User: A loop proline sits just ahead of a lysine-rich helix on archaeal translation initiation factor 1A 1. How does a nanobody fit there?

Target: MTLADLKKPTSRATPSTEETFTRVRTPRRENNEILATVESLLGANRLRLRCMDGVVRMGRIPGSMKKKTWIREGDVVIVVPWEFQNEKADVIWKYTRPQVDWLERKGYLKG

Starting nanobody: QVQLAETGGGLVQPGGARTLSCAASESLSSDTDLGWYRQAPGKPRELVAEILDEDDIEYGDSLKGRFTISRDNAANTVNLQMNNLAPEDTALYYCNAFEITDDGARYYWGQGTQVTVSS

Co-folded model of the target and the binder:
């Protein structure tokens, strides 16, 4: 295999066994973003969230987030607490399992 | 920067109806959640209704089907039809736009319009 084989001038995805990882999104403190684990589903788009700041919050899944993904118990998410009611938060991102593994390795989930 | 302007508030009799309207200063993407919140005196701000599109509407817990939210993307408006109003519905009603971007969540709020239901 030559260095030229490593250059891919097309945008076509390769079927190789090597996986190109997208950078894992991390919470941005300037935006009040917090990592949380979905502790339980409460119905009606509501979640009990164990947030990494130590607060248990009631999470809401916004319509724009529901359009993108399904959230299940045990998922790791990014949430934004409500300005006027800090015990509530909106879910704005959900991680895949490989991304959660990455977060664990980098120490983001050690509270 | 998106600006939101509410209209339609005022004094209403019990059992009455009222439509609130919220106009956005610029076109909003189809991925922007639009909604109405309210804050009664001494209470926290609470969700009244939120709409992404006709298949994705959420209402607050205490409304019992009396309120209907709709969205007119061509007019850049979101409307709240309120029926069978009661004194407990007296509140300052806020329009909200919420979008999730690569840089995070962005929240936009109007200044609010007062709805007062006479007792």
């Amino acid at each position: 295999m030559t260095l030229a084989d490593l250059k891919k001038p097309t945008s076509r995805a390769t079927p190789s066994t090597e996986e190109t990882f997208t950078r894992v999104r991390t919470p941005r403190r300037e935006n009040n973003e917090i990592l949380a684990t979905v502790e339980s589903l409460l119905g009606a788009n509501r979640l009990r969230l164990r947030c990494m700041d130590g607060v248990v919050r009631m999470g809401r899944i916004p319509g724009s987030m529901k359009k993108k993904t399904w959230i299940r118990e045990g998922d790791v998410v990014i949430v934004v607490p409500w300005e006027f009611q800090n015990e509530k938060a909106d879910v704005i991102w959900k991680y895949t399992r490989p991304q959660v593994d990455w977060l664990e390795r980098k120490g983001y989930l050690k509270g | 920067q998106v600006q939101l302007a509410e209209t339609g508030g005022g004094l209403v009799q019990p059992g009455g109806a009222r439509t609130l309207s919220c106009a956005a200063s610029e076109s909003l993407s189809s991925d922007t959640d639009l909604g109405w919140y309210r804050q009664a005196p001494g209470k926290p701000r609470e969700l009244v209704a939120e709409i992404l599109d006709e298949d994705d509407i959420e209402y607050g817990d205490s409304l019992k089907g009396r309120f209907t939210i709709s969205r007119d993307n061509a007019a850049n408006t979101v409307n709240l039809q309120m029926n069978n109003l009661a004194p407990e519905d007296t509140a300052l009603y806020y329009c909200n736009a919420f979008e999730i971007t690569d840089d995070g969540a962005r929240y936009y709020w109007g200044q609010g319009t007062q709805v007062t239901v006479s007792s």

Reply: Its CDRs meet that proline, the helix and nearby strands and loops, while its framework covers two aromatic residues. All structures and binding effects here are computed, not measured. Numbering is sequential along each chain, not an antibody scheme. Each trial is compared with the reference, the best design so far.

User: What does D33L/D56Y do in the nanobody?

Reply: It underperforms badly in silico. Binder D33, in CDR1, hydrogen-bonds to target S64 and the G63 and S64 backbone, which a leucine side chain cannot do. Binder D56, in CDR2, forms a salt bridge with target K66. The variant has no reliable pose.

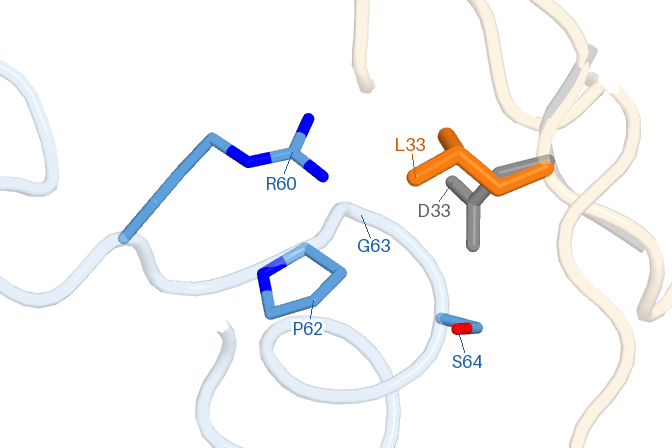
D33L overlaid on the reference pose near target R60, P62, G63 and S64, with old side chains gray, new ones orange and target residues blue. In every panel, a dashed line is a polar contact in that particular model; the text goes by what most predictions agree on, which may be fewer bonds.

User: And D33N/D102K?

Reply: The pair is predicted to weaken binding greatly, leaving the pose uncertain. Aspartate suits the start of a helix, where backbone NH groups are exposed, and neutral asparagine may serve less well. Lysine also reverses the charge at CDR3's D102, whose backbone binds target R28.

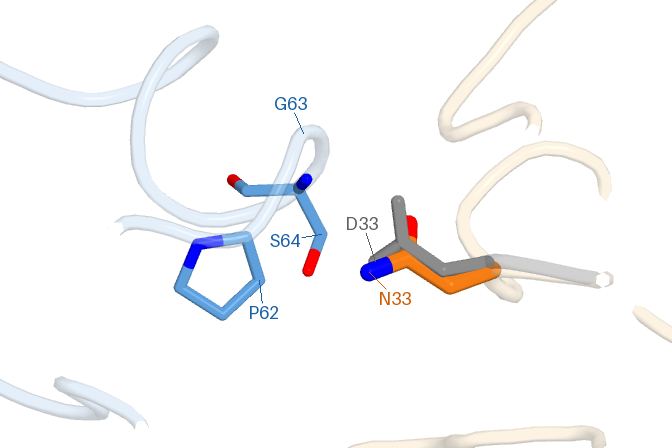
D33N overlaid on the reference pose beside target P62, G63 and S64.

User: How about D56T/D103V/A105F?

Reply: It underperforms by a wide margin in silico, without settling into a pose. Threonine cannot keep the K66 salt bridge. In CDR3, D103's backbone binds target N31, and A105 grazes target V80 and I92, where phenylalanine may not fit.

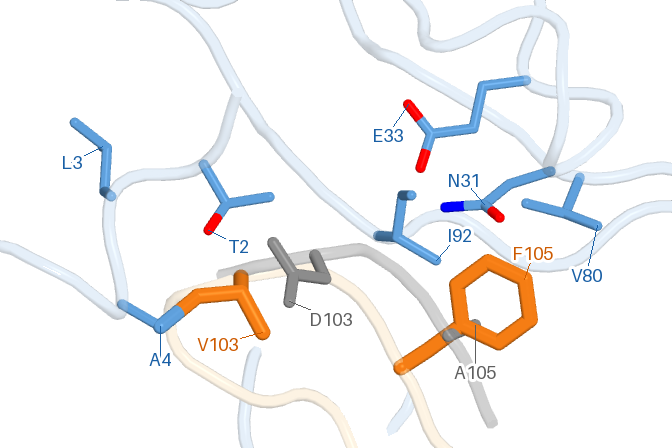
D103V and A105F with target residues including N31, V80 and I92.

User: What about I100L/D103I/A105G, all in CDR3?

Reply: Predicted binding weakens sharply. Binder I100 rests against target M65 and I92. Leucine branches differently and glycine may loosen the loop, but with no dependable pose the cause stays open.

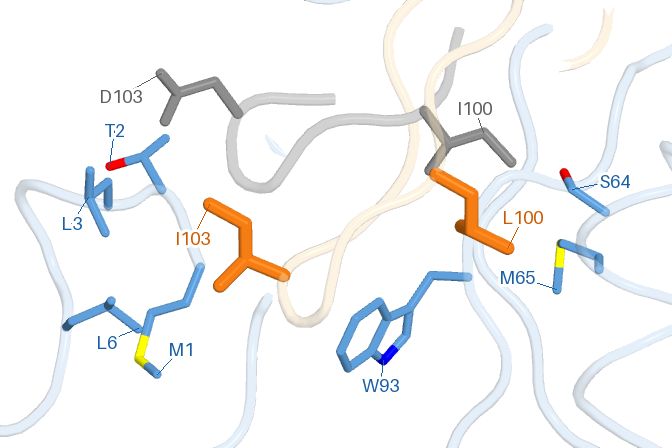
I100L and D103I with target residues including S64, M65 and W93.

User: And L52G/D56N in CDR2?

Reply: This falls far below the reference in silico. Binder L52 lies along target G63, S64 and K67. Glycine removes that side chain, asparagine removes the charge facing K66, and no convincing pose emerges.

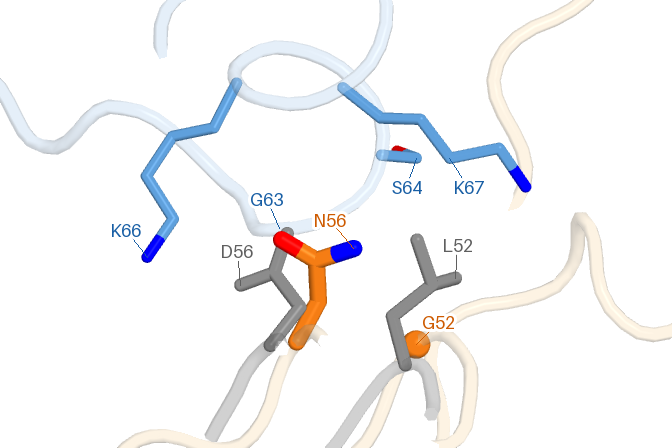
L52G and D56N near target G63, S64, K66 and K67.

User: What comes of L52I/I100L/Y107W?

Reply: Much weaker binding is predicted, with the placement unresolved. CDR3's Y107 touches target V80 and hydrogen-bonds to target D90. Tryptophan is bulkier and lacks the hydroxyl, though either aliphatic swap could also contribute.

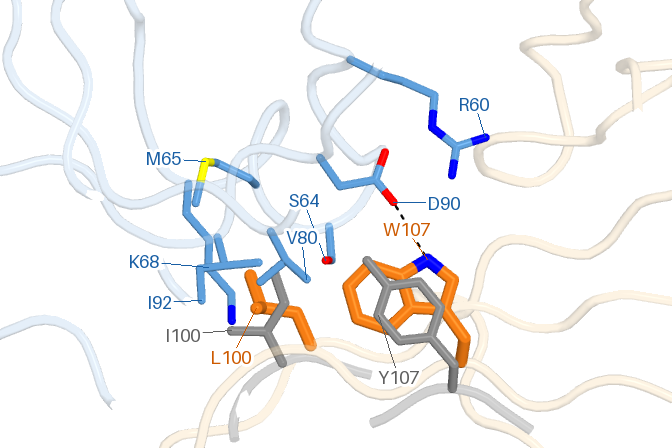
I100L and Y107W near target M65, V80, D90 and I92.

User: And D33T/Y107F?

Reply: It underperforms heavily in silico and has no trustworthy pose. The binder loses both the carboxylate at the helix and the hydroxyl facing D90, so their effects cannot be separated.

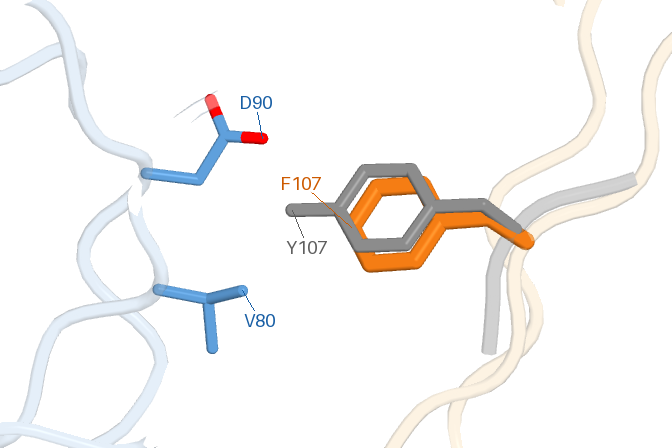
Y107F overlaid on the reference pose beside target V80 and D90.

User: How does L28I/L52F/R106K fare?

Reply: It outperforms the start in silico and becomes the reference. Binder F52 meets G63, S64 and K67, as leucine does, while positions 28 and 106 make no lasting contact before or after. A flat ring may cover the helix better, though no swap is isolated.

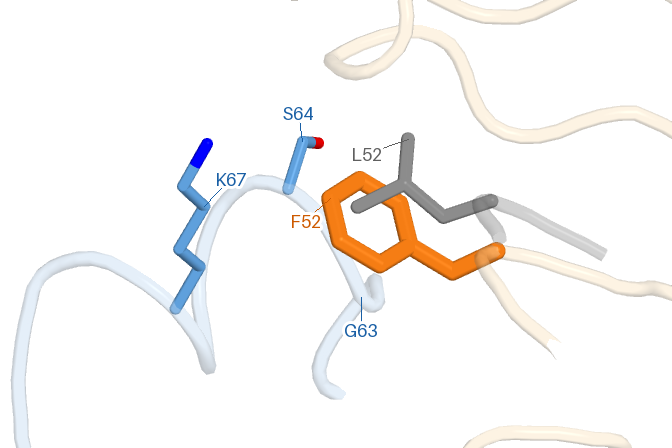
L52F against target G63, S64 and K67.

User: What about D31E/F98S/D102E?

Reply: These swaps are predicted to weaken binding. CDR1's D31 has a salt bridge to target K67, whereas E31 only brushes S64. In CDR3, serine gives up F98's packing on target P62, and position 102's backbone bond moves from target R28 to R25. Binder I100 gains P62 but loses M65, and D33 loses its bond to the S64 backbone.

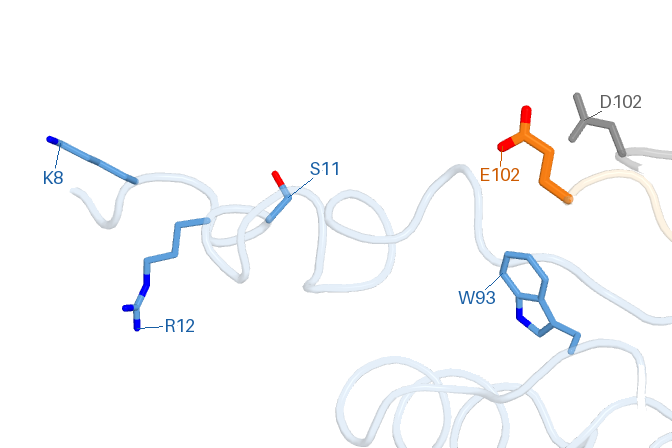
D102E with target K8, S11, R12 and W93.

User: And D33K/F52Y?

Reply: It underperforms severely in silico, with no credible pose. Tyrosine only adds a hydroxyl to the ring on the helix. Lysine seems the likelier cause, putting positive charge where D33 accepts hydrogen bonds.

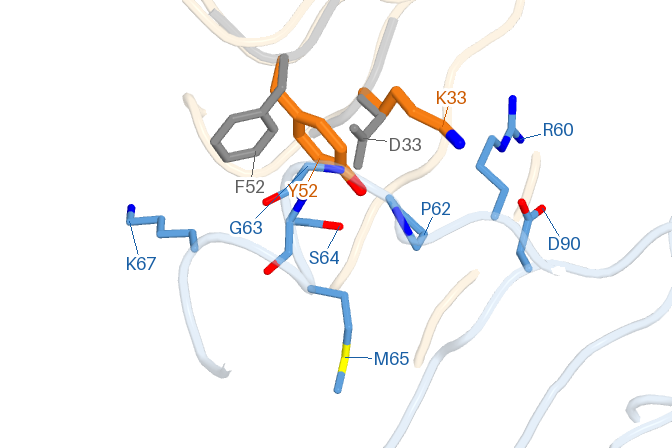
D33K and F52Y overlaid on the reference pose near target R60, G63, S64 and K67.

User: What does F52Y/F98L/G104R do?

Reply: It is predicted to strengthen binding and is the new reference. Binder Y52 keeps the helix contacts, L98 keeps P62, and CDR3's R104, like the glycine it replaces, only skims target R25, N31 and E33. Binder D33 gains packing on S64, I100 on P62 and framework L47 on target W82, while D103's bond to N31 goes. Tyrosine's success here points further toward D33K in the previous trial.

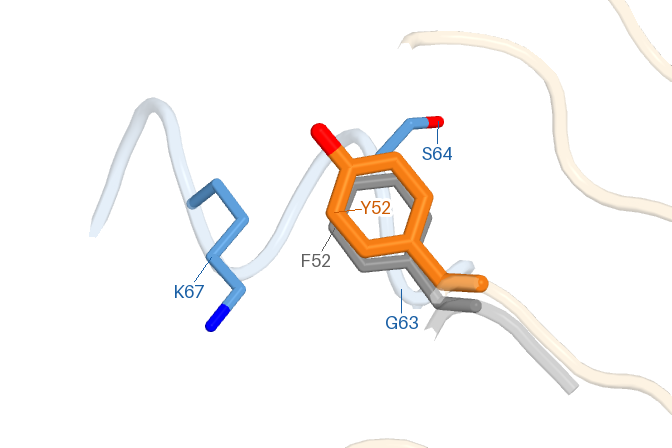
F52Y against target G63, S64 and K67.

User: And L98I/Y107F?

Reply: Binding is predicted to weaken greatly, and the pose is doubtful. Phenylalanine cannot hydrogen-bond to D90, and isoleucine's branch near the backbone may fit P62 poorly.

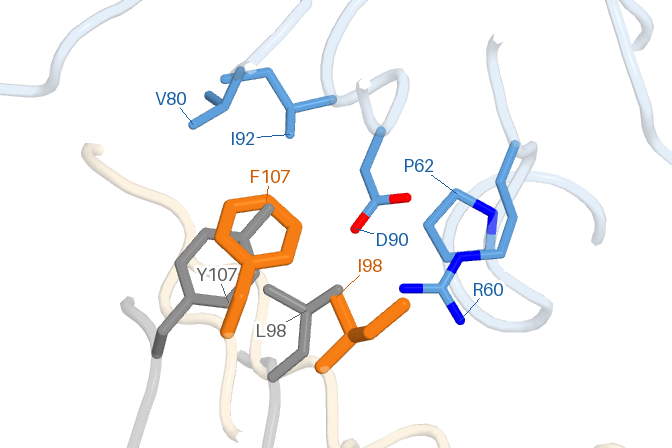
L98I and Y107F near target P62, V80 and D90.

User: How about D56Q/L98Y/I100D?

Reply: It trails the reference by far in silico, with no clear pose. Aspartate replaces an isoleucine nestled against P62, M65 and I92, a poor setting for charge. The variant also gives up the K66 salt bridge and enlarges the side chain on P62.

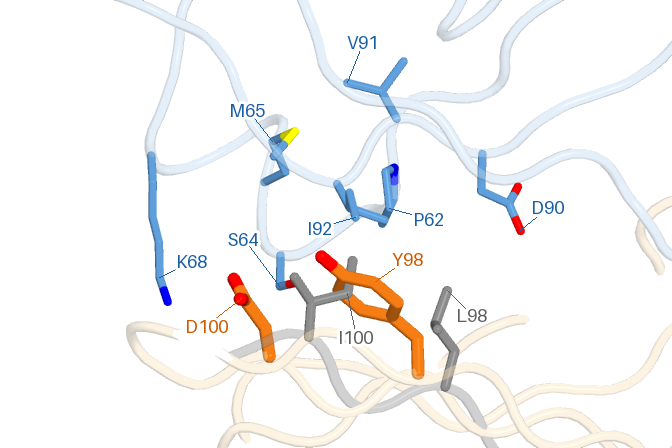
L98Y and I100D near target P62, M65 and I92.

User: And Y52F/E99R?

Reply: It roughly matches the reference in silico, so neither swap is kept. Both rings touch the same helix residues, and CDR3's position 99 makes no lasting contact either way. The hydroxyl at 52 appears dispensable.

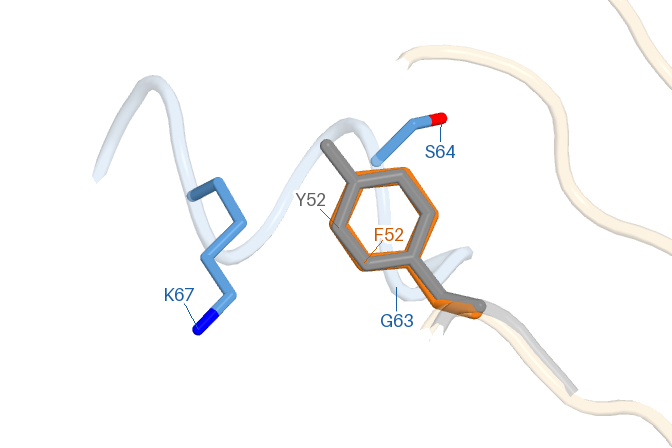
Y52F against target G63, S64 and K67.

User: What about E50F/D56Y in CDR2?

Reply: The pair outperforms the reference in silico and replaces it. Binder F50 trades a salt bridge with target R60 for packing on R60 and P62. Y56 trades the K66 salt bridge for packing on target N45, P62, G63 and K66, plus hydrogen bonds to N45 and the I61 backbone. That broader coverage plausibly outweighs the lost charge pairs, D33's lost packing on S64 and I100's lost backbone bond to target K68. It also casts suspicion on D33L in the first trial, which shares D56Y.

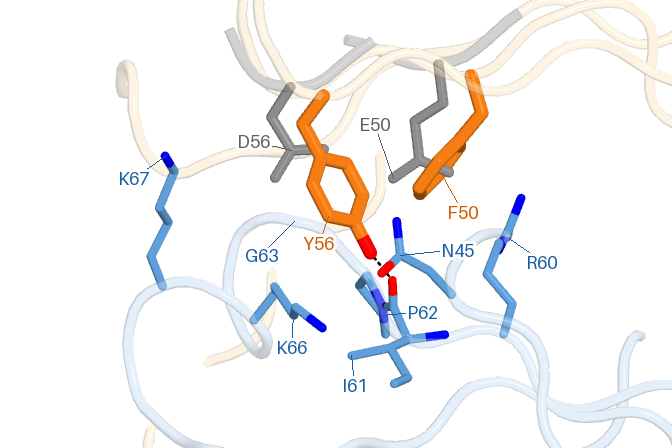
E50F and D56Y near target N45, R60, I61, P62 and K66.

User: And L98H/D102M/R104L?

Reply: It underperforms markedly in silico. The pose shifts, and binder H98 leaves P62 to touch W82 and hydrogen-bond to D90. M102 loses the backbone bond to R25 and barely reaches I92, while L104 only grazes N31, where R104 packs. Binder D33 abandons P62 and the helix backbone for a salt bridge with R60. Framework Y37 gains target F84 and Q85, apparently too little compensation.

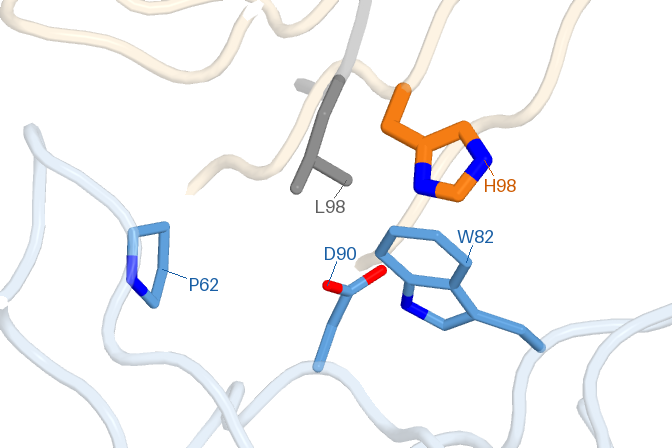
L98H with target P62, W82 and D90.

User: Which design is best overall?

Reply: The one carrying L28I/E50F/L52Y/D56Y/F98L/G104R/R106K. It far outperforms the start in silico, with a confidently predicted interface.

Its sequence: QVQLAETGGGLVQPGGARTLSCAASESISSDTDLGWYRQAPGKPRELVAFIYDEDYIEYGDSLKGRFTISRDNAANTVNLQMNNLAPEDTALYYCNALEITDDRAKYYWGQGTQVTVSS

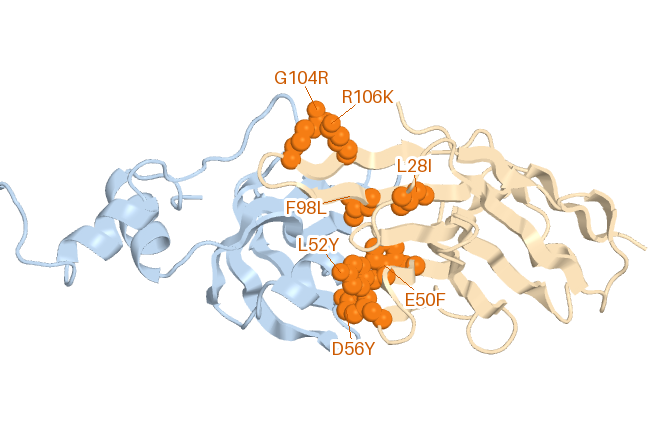
The final complex, with the target pale blue, the binder pale orange and side chains that differ from the start as orange spheres.

User: What does this target want from a binder?

Reply: The predictions favor surrounding target P62 and the adjoining helix with aromatic binder residues at 50, 52 and 56 and nonpolar L98 and I100. They favor D33 at the helix's start and Y107 reaching target D90. Binder Y37, R45, L47 and W109 cover target W82 and F84, E58 pairs with target R46, and the backbone at 102 and 103 binds the target's R25 and R28 loop.

They disfavor replacing D33, I100 or Y107, or putting a polar side chain at 98, although these changes always come with other swaps. Despite the site's many positive charges, salt bridges to R60 and K66 appear expendable when rings supply close packing instead.